# Design review: a nanobody against a LytTR-type domain protein

The starting design is a 124-residue nanobody modelled against an HTH LytTR-type domain-containing protein from Erysipelotrichaceae, possibly just one domain of it.

Target sequence: MKIHIELIEDENDEEIIIKTKDITKEVKDIQKFIQNRLKGVKRLVLYKDEEELFVPVEQILFFETSTDGVYAHTKNDAYVVKLRLYELEKELPDSFMRVSKSTIINLSKIMSLQKNITSSSLVRFMNSVKEVYVSRMYYKELKLRLHERSYYE

Starting nanobody: DVQLVESGGGLVQPGGSLRLSCAYSGSTSNIDSIDWYRQAPGKERELVAGIFFGVYGDADSTNYADSVKGRFTISRDSAKNTVYLQMNSLKPEDTAVYYCNAEVVTASSAADYWGQGTQVTVSS

In silico complex, binder last:
Amino acid sequence: MKIHIELIEDENDEEIIIKTKDITKEVKDIQKFIQNRLKGVKRLVLYKDEEELFVPVEQILFFETSTDGVYAHTKNDAYVVKLRLYELEKELPDSFMRVSKSTIINLSKIMSLQKNITSSSLVRFMNSVKEVYVSRMYYKELKLRLHERSYYE
Amino acid sequence: DVQLVESGGGLVQPGGSLRLSCAYSGSTSNIDSIDWYRQAPGKERELVAGIFFGVYGDADSTNYADSVKGRFTISRDSAKNTVYLQMNSLKPEDTAVYYCNAEVVTASSAADYWGQGTQVTVSS
């Protein structure tokens, strides 16, 4: 199956076309993957110091629940989110994944996954000193999804 | 912090049944999972069964060690803050001290909390 990318002028004309002889399981899996990648919000309204900020989701590293609310973390900052973590989970694109009861991470921003010998694993993000823990429930799925999103030799 | 108290252990004949209880208290809202482990004399502690707490209306999910599948059932009564391990068709090799563990994970921290254990002895 060949992949072609064509640059166009009008973003309203963007399309994905799958040309195939038969609708196989592989073709259906590709279609489902693309539909899930296109699903989800592109920007969130976040809050800091009575200011509303309209932030592209790709700038967000992770969300966490703390004692005083839900926070969205970017490279250097944290902003209040006026949504519950489970509401975010439903609306975010499939590049985001829950990794504990209190944390959702952006898989596209992960630099490393470090397995702890005892139980909990640690995620580090690209271009940030921020780190988050992953519960053992989610470790296997997280590792699988990170490998699926990565090129192998 | 989370406090865990196991109960329900005892002496039982092969083929018998026991139900263990793990009562959890303290800062329980952040518990990700409760797991049962066991440790026989001279052996390492091993996972027996785990229950991952569902969030916001989702069902809990469970897992089991191969050695206990089909014989043991883990369940939760969230109103009583208690996790149960129903052990059926008990064998002498199930003899061990059984411990419950609670995993609590936030973005900035991870912790495991352990109970004191309850003895299960399967002997004729």

Every structure and binding outcome here is a computed prediction, not a measurement. Numbering is sequential along each chain rather than by an antibody scheme, and mutations always belong to the binder.

CDR3 lies along the target's Y133 strand, with V105, A107 and A110 making nonpolar contact. The binder's D35, N101, E103 and D112 surround target R136. In CDR1, S29 and D32 hydrogen bond to target K101, while in CDR2, F52, V55 and Y56 rest against target M137, K101 and Y86, respectively.

## 1. S33L+D35E+A107G+D112Y

With S33L+D35E+A107G+D112Y, predicted binding deteriorates relative to the starting design. Glycine at 107 still makes backbone hydrogen bonds but lacks the methyl group that meets target F62, E64 and V132. Y112 trades a salt bridge with target R136 for contacts with S119 and S120. E35 keeps its bridge, and position 33 stays peripheral. Either loss could matter, but this candidate cannot separate them.

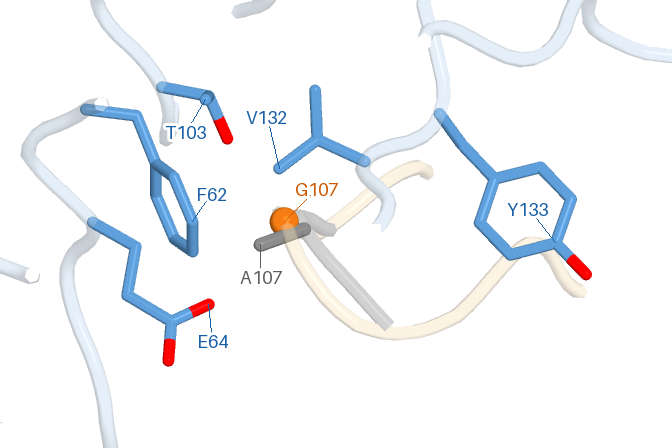
A107G near target F62, E64, T103, V132 and Y133, with the old side chain in gray, the new in orange and target residues in blue. These views use one predicted model apiece and draw its polar contacts as dashes; the text goes by what most predictions agree on, which may be fewer bonds.

## 2. Y56I

The Y56I variant is predicted to associate about as readily as the best design so far, which is still the starting sequence. Isoleucine takes over the contact with target Y86, though neighboring V55 loses touch with target K101. This CDR2 position appears not to need an aromatic ring. The mutation is not kept.

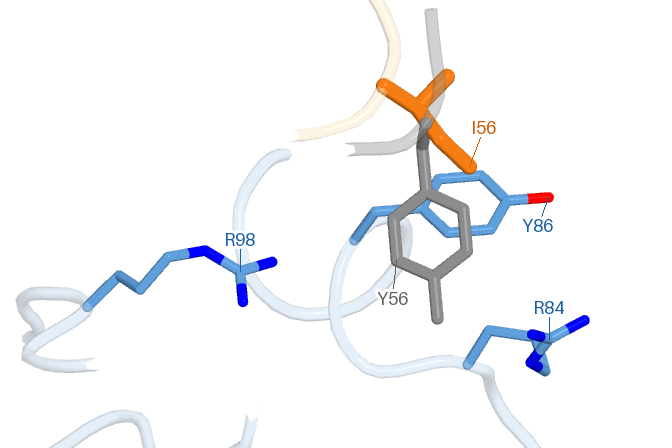
Y56I with target R84, Y86 and R98.

## 3. V105S

Under V105S, predicted binding is far worse, and the complex can no longer be modelled reliably. The original valine nestles against target S100, Y133 and S135 while its backbone hydrogen bonds to S102. Serine is smaller and polar, so it probably cannot replace that packing in the middle of CDR3.

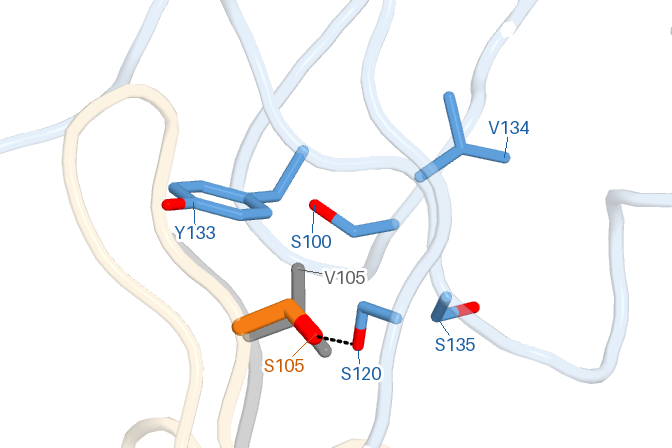
V105S among target S100, S120, Y133, V134 and S135.

## 4. A107P

A107P lowers the predicted affinity. Proline retains the contacts with target F62, E64 and V132 and the backbone pairing with Y133. It also touches target T103, but the backbone hydrogen bond to that residue disappears. Proline has no amide hydrogen to donate, which plausibly explains the cost.

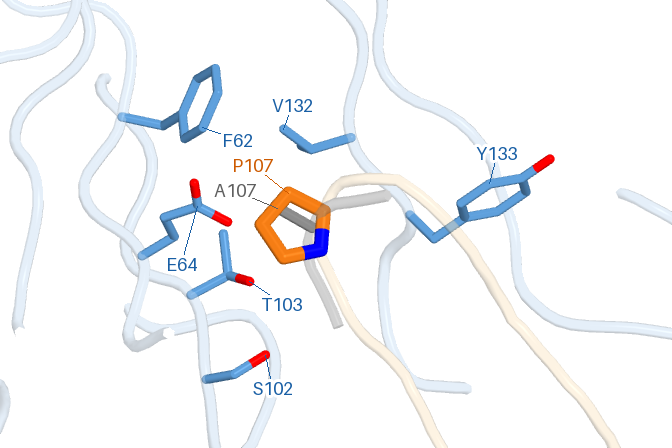
A107P beside target F62, E64, S102, T103, V132 and Y133.

## 5. N30H+Y56H+S108R+S109D

The N30H+Y56H+S108R+S109D variant is expected to bind about as well as the best design so far. Histidine at 56 still leans on target Y86, and positions 30 and 109 only graze the target before and after. R108 replaces a glancing contact with target Y133 by a salt bridge to E64, yet the set brings no net gain and is not kept.

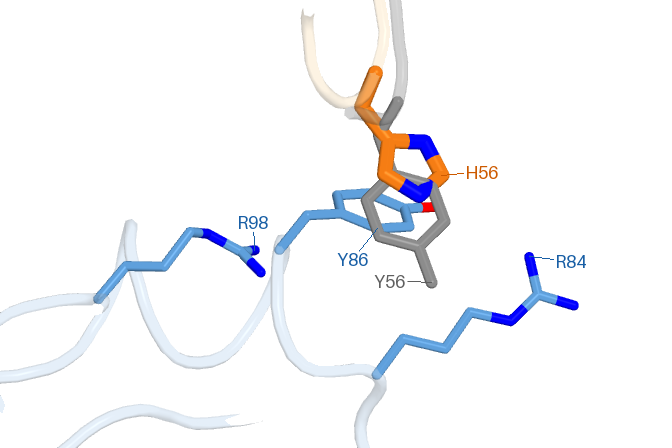
Y56H with target R84, Y86 and R98.

## 6. F52A

Predicted affinity following F52A turns out essentially unchanged. Alanine still reaches target M137, as phenylalanine does, so the large ring seems to add little to this CDR2 contact. The starting sequence remains the best design so far.

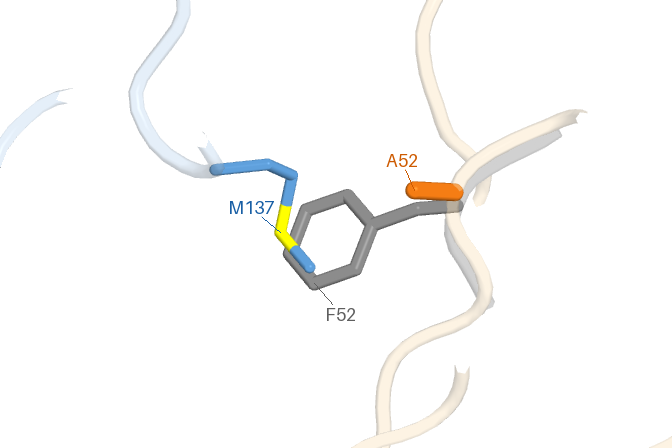
F52A next to target M137.

## 7. D32W

With D32W, predicted binding deteriorates sharply, and no dependable bound arrangement emerges. The aspartate in CDR1 sits against target K101 and S135 and hydrogen bonds to the K101 backbone. Tryptophan cannot accept a hydrogen bond as a carboxylate does, and its bulk may be hard to fit beside these loops.

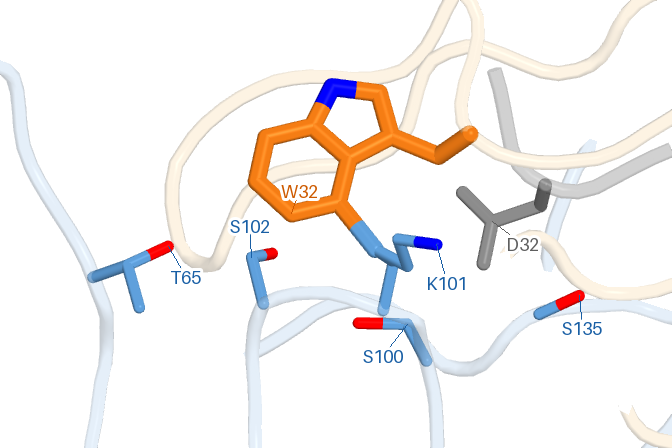
D32W near target T65, S100, K101, S102 and S135.

## 8. E103W

The E103W variant is predicted to associate about as readily as the best design so far. Tryptophan gives up the glutamate's salt bridge and hydrogen bonds and instead lies against target S119 and R136. The binder's N101 and D112 also lose their bonds to R136, and D32 loses its bond to the K101 backbone.

New hydrogen bonds form from binder D32 to target S135 and from binder S33 to target R136. These and the ring's packing may offset the losses. The mutation is not kept.

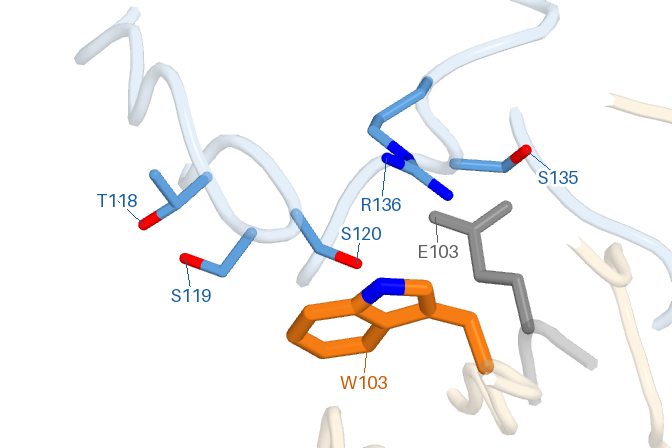
E103W with target T118, S119, S120, S135 and R136.

## 9. N30G+V105I+S108T+A110G

Under N30G+V105I+S108T+A110G, predicted binding is worse, and the binder's placement becomes uncertain. Positions 30 and 108 start with only faint contact, whereas V105 and A110 both press against target Y133. Isoleucine could crowd that spot, and glycine removes a methyl group while loosening the loop. Neither explanation is tested separately.

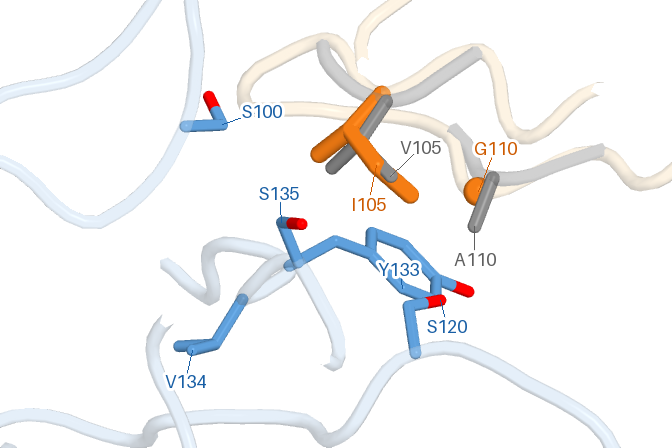
V105I and A110G with target S100, S120, Y133, V134 and S135.

## 10. A107K

A107K greatly lowers the predicted affinity and leaves no trustworthy model of the complex. Alanine fits against target F62, E64 and V132, with its backbone bonded to T103 and Y133. Although E64 offers an opposite charge, a long, charged lysine probably suits this close, partly nonpolar site poorly.

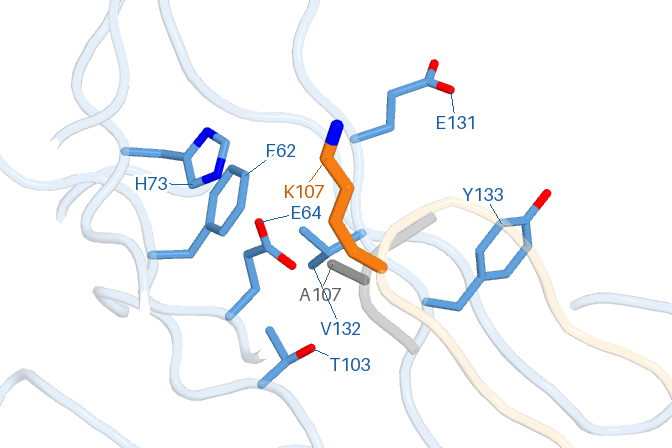
A107K among target F62, E64, H73, T103, E131, V132 and Y133.

## 11. V55D+Y56L+A107Y+A110M

The V55D+Y56L+A107Y+A110M variant is expected to bind worse than the best design so far. D55 exchanges contact with target K101 for a salt bridge to R98, L56 stays against target Y86, and M110 extends to target S120 while still touching Y133.

Y107 additionally reaches target H73 but loses the backbone hydrogen bond to T103, and binder S29 loses its bond to target K101. The missing T103 bond echoes A107P, although no single mutation can be blamed here.

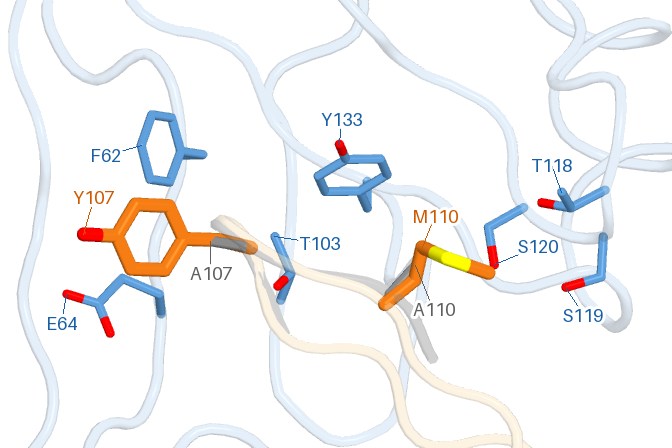
A107Y and A110M with target F62, E64, T103, T118, S119, S120 and Y133.

## 12. S33V+N101R+V105Y+T106I

Predicted affinity following S33V+N101R+V105Y+T106I turns out far lower, with no credible docked structure. Positions 33 and 106 have little contact to lose. Binder N101, however, hydrogen bonds to target R136, which a second arginine could repel, and tyrosine may be too large for valine's place beside target Y133. Both are plausible causes.

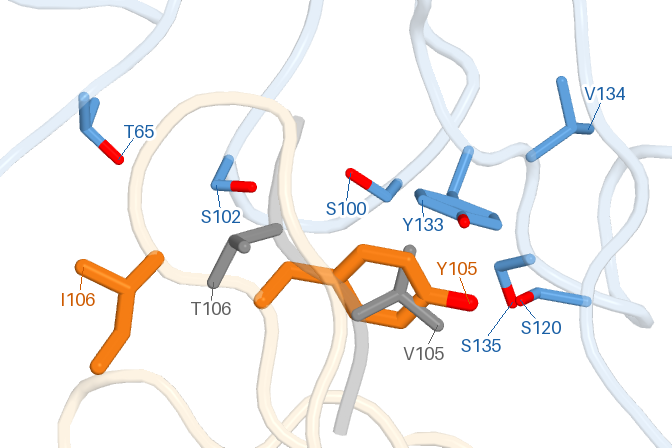
V105Y and T106I near target T65, S100, S102, S120, Y133, V134 and S135.

## 13. S29G+D32F+Y56Q+N101F

With S29G+D32F+Y56Q+N101F, predicted binding deteriorates. G29 preserves the backbone bond to target K101, and Q56 adds a hydrogen bond to target E89. F32 spreads across target S100, S135, M137 and Y138 but forfeits the bond to the K101 backbone.

The binder's F101 cannot hydrogen bond to target R136, and binder E103 loses its salt bridge there. Together, these polar losses may outweigh the added packing.

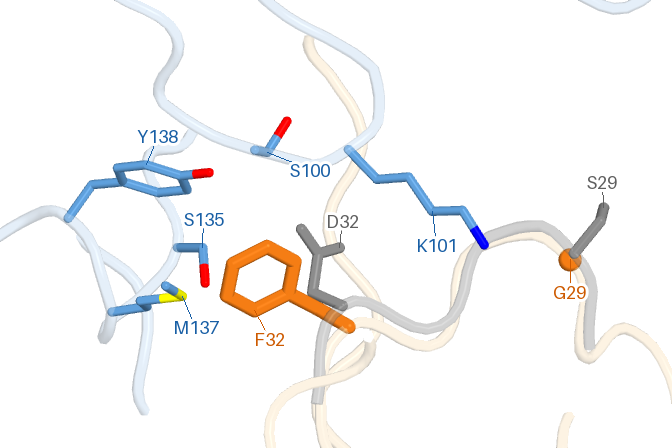
D32F and S29G with target S100, K101, S135, M137 and Y138.

## 14. D35E

The D35E variant is predicted to associate more readily than the best design so far, and takes its place. Both acids form a salt bridge with target R136, so the contacts alone do not explain the gain. Glutamate's extra methylene may allow a more comfortable geometry. The same mutation appears in candidate 1, where its companions presumably mask the benefit.

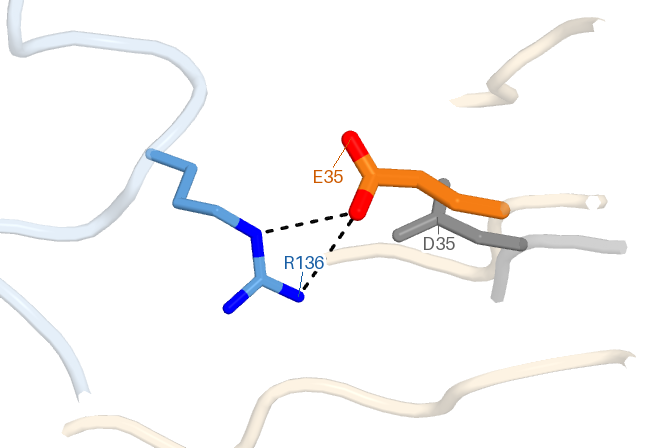
D35E beside target R136.

## 15. D32E

Under D32E, added to the D35E design, predicted binding is better, and the mutation is carried forward. Glutamate keeps the hydrogen bond to the target's K101 backbone and the contacts with S100 and S135, while also packing against K101 and hydrogen bonding to S135.

Binder I31 gains a backbone bond to target K101, though V105 loses its bond to target S102. Unlike the aromatic replacements, glutamate adds reach while keeping the carboxylate, which likely suits these polar loops.

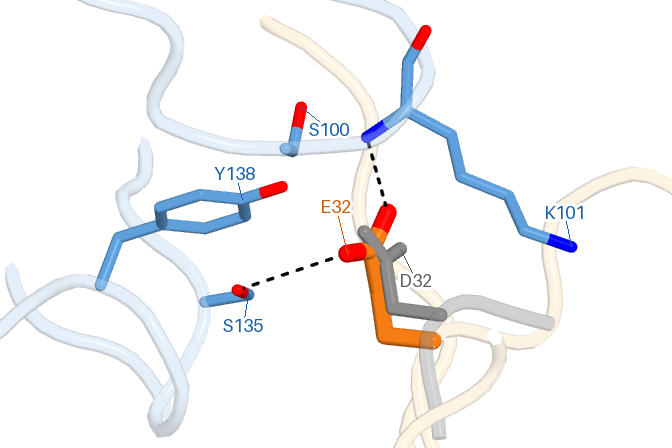
D32E with target S100, K101, S135 and Y138.

## 16. S108R

S108R leaves the predicted affinity of the D32E+D35E design about unchanged and is not kept. As in candidate 5, arginine forms a salt bridge with target E64 where serine only brushes Y133. The cost of desolvating the charges and ordering a flexible side chain may cancel the attraction.

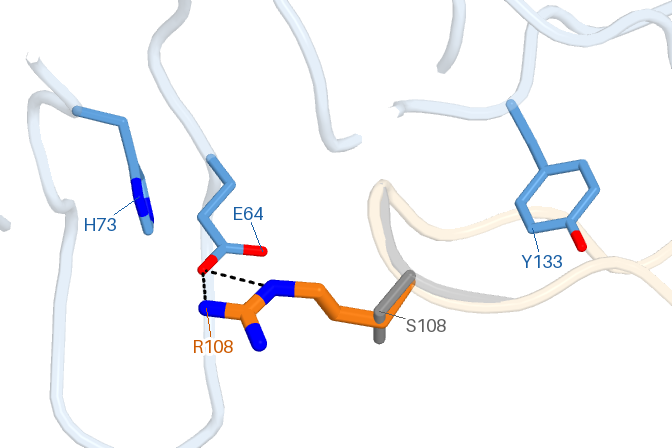
S108R near target E64, H73 and Y133.

## 17. S33G+F52P+F53I+S108R

The S33G+F52P+F53I+S108R variant is expected to bind better than the best design so far, and all four mutations are carried forward. P52 maintains contact with target M137, and I53 makes a backbone hydrogen bond to target K101 where phenylalanine has no lasting contact. G33 skims target M137 instead of R136, and R108 again pairs with target E64.

Binder E35 now nestles against target R136 and M137, and binder Y56 leaves target Y86 for K101. V55 loses its contact, as does the E32 hydrogen bond to target S135. Since S108R alone is neutral, a reshaping of CDR1 and CDR2 is a reasonable explanation, but no one mutation earns the credit.

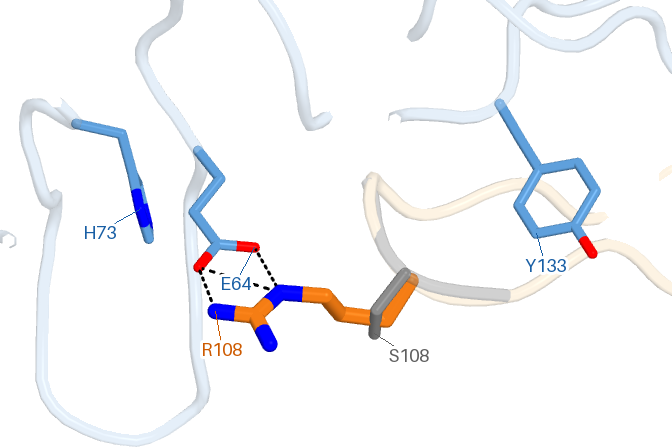
S108R with target E64, H73 and Y133.

## 18. E35D+G57T+D58L+A110E

Predicted affinity following E35D+G57T+D58L+A110E turns out far lower. D35 keeps the salt bridge to target R136 but loses the packing against R136 and M137, undoing an earlier favorable change. L58 gives up a salt bridge with target R145, and T57 loses a faint contact with target E89.

Binder Y56 also parts from target R98 and K101, and A59 from target Y138. E110 gains hydrogen bonds to target T118 and S119, but these apparently cannot make up for the losses around CDR1 and CDR2.

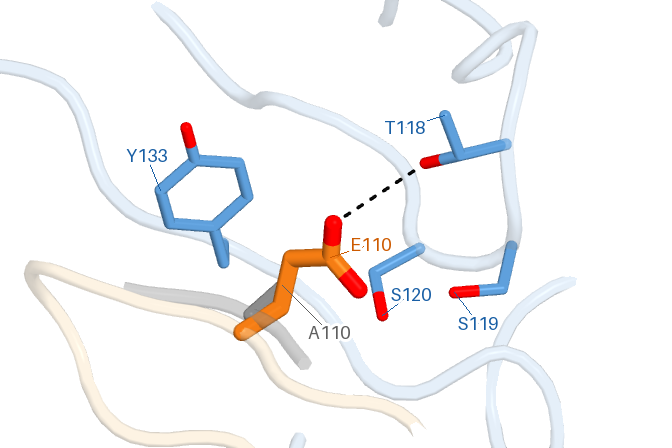
A110E with target T118, S119, S120 and Y133.

## The resulting design

The best design overall is candidate 17, which carries D32E+S33G+D35E+F52P+F53I+S108R. It is predicted to bind far better than the starting nanobody, with a confidently modelled interface.

Final sequence: DVQLVESGGGLVQPGGSLRLSCAYSGSTSNIEGIEWYRQAPGKERELVAGIPIGVYGDADSTNYADSVKGRFTISRDSAKNTVYLQMNSLKPEDTAVYYCNAEVVTARSAADYWGQGTQVTVSS

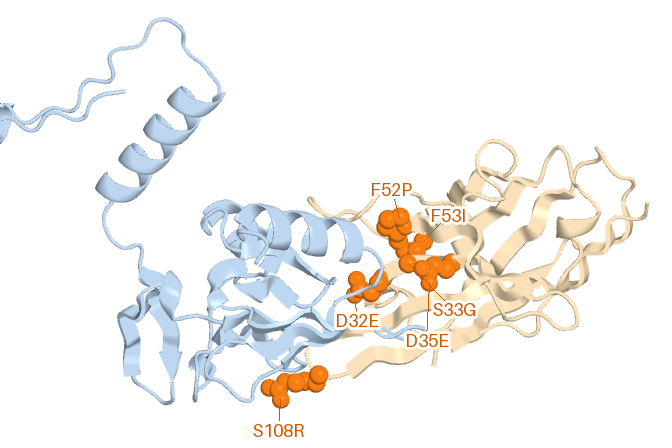
The whole final complex, with the target in pale blue, the binder in pale orange and side chains that differ from the start as orange spheres.

## What this target wants from a binder

Along the target's Y133 strand, the predictions favor compact nonpolar side chains: valine at binder position 105 and alanine at 107, with the backbone free to bond to target T103 and Y133. Every candidate that alters either position fares worse, most sharply with V105S and A107K among the single mutations.

At the target's K101 and R136 loops, the predictions favor glutamate over aspartate at binder positions 32 and 35, each supported by a single mutation. Aromatic side chains at 32 are best avoided.

In CDR2, P52 and I53 are favored as part of a set with G33 and R108. The final model also has binder D58 paired with target R145 and framework D60 bonded to the backbone of target M137, K140 and E141. Those contacts look worth preserving, though neither residue is tested alone.

Binder positions 52, 56, 103 and 108 each tolerate a quite different side chain in the designs where they are changed singly. An added salt bridge or a bigger ring does not by itself raise predicted affinity, so the predictions favor changes that preserve the close CDR3 fit and the acidic contacts from CDR1.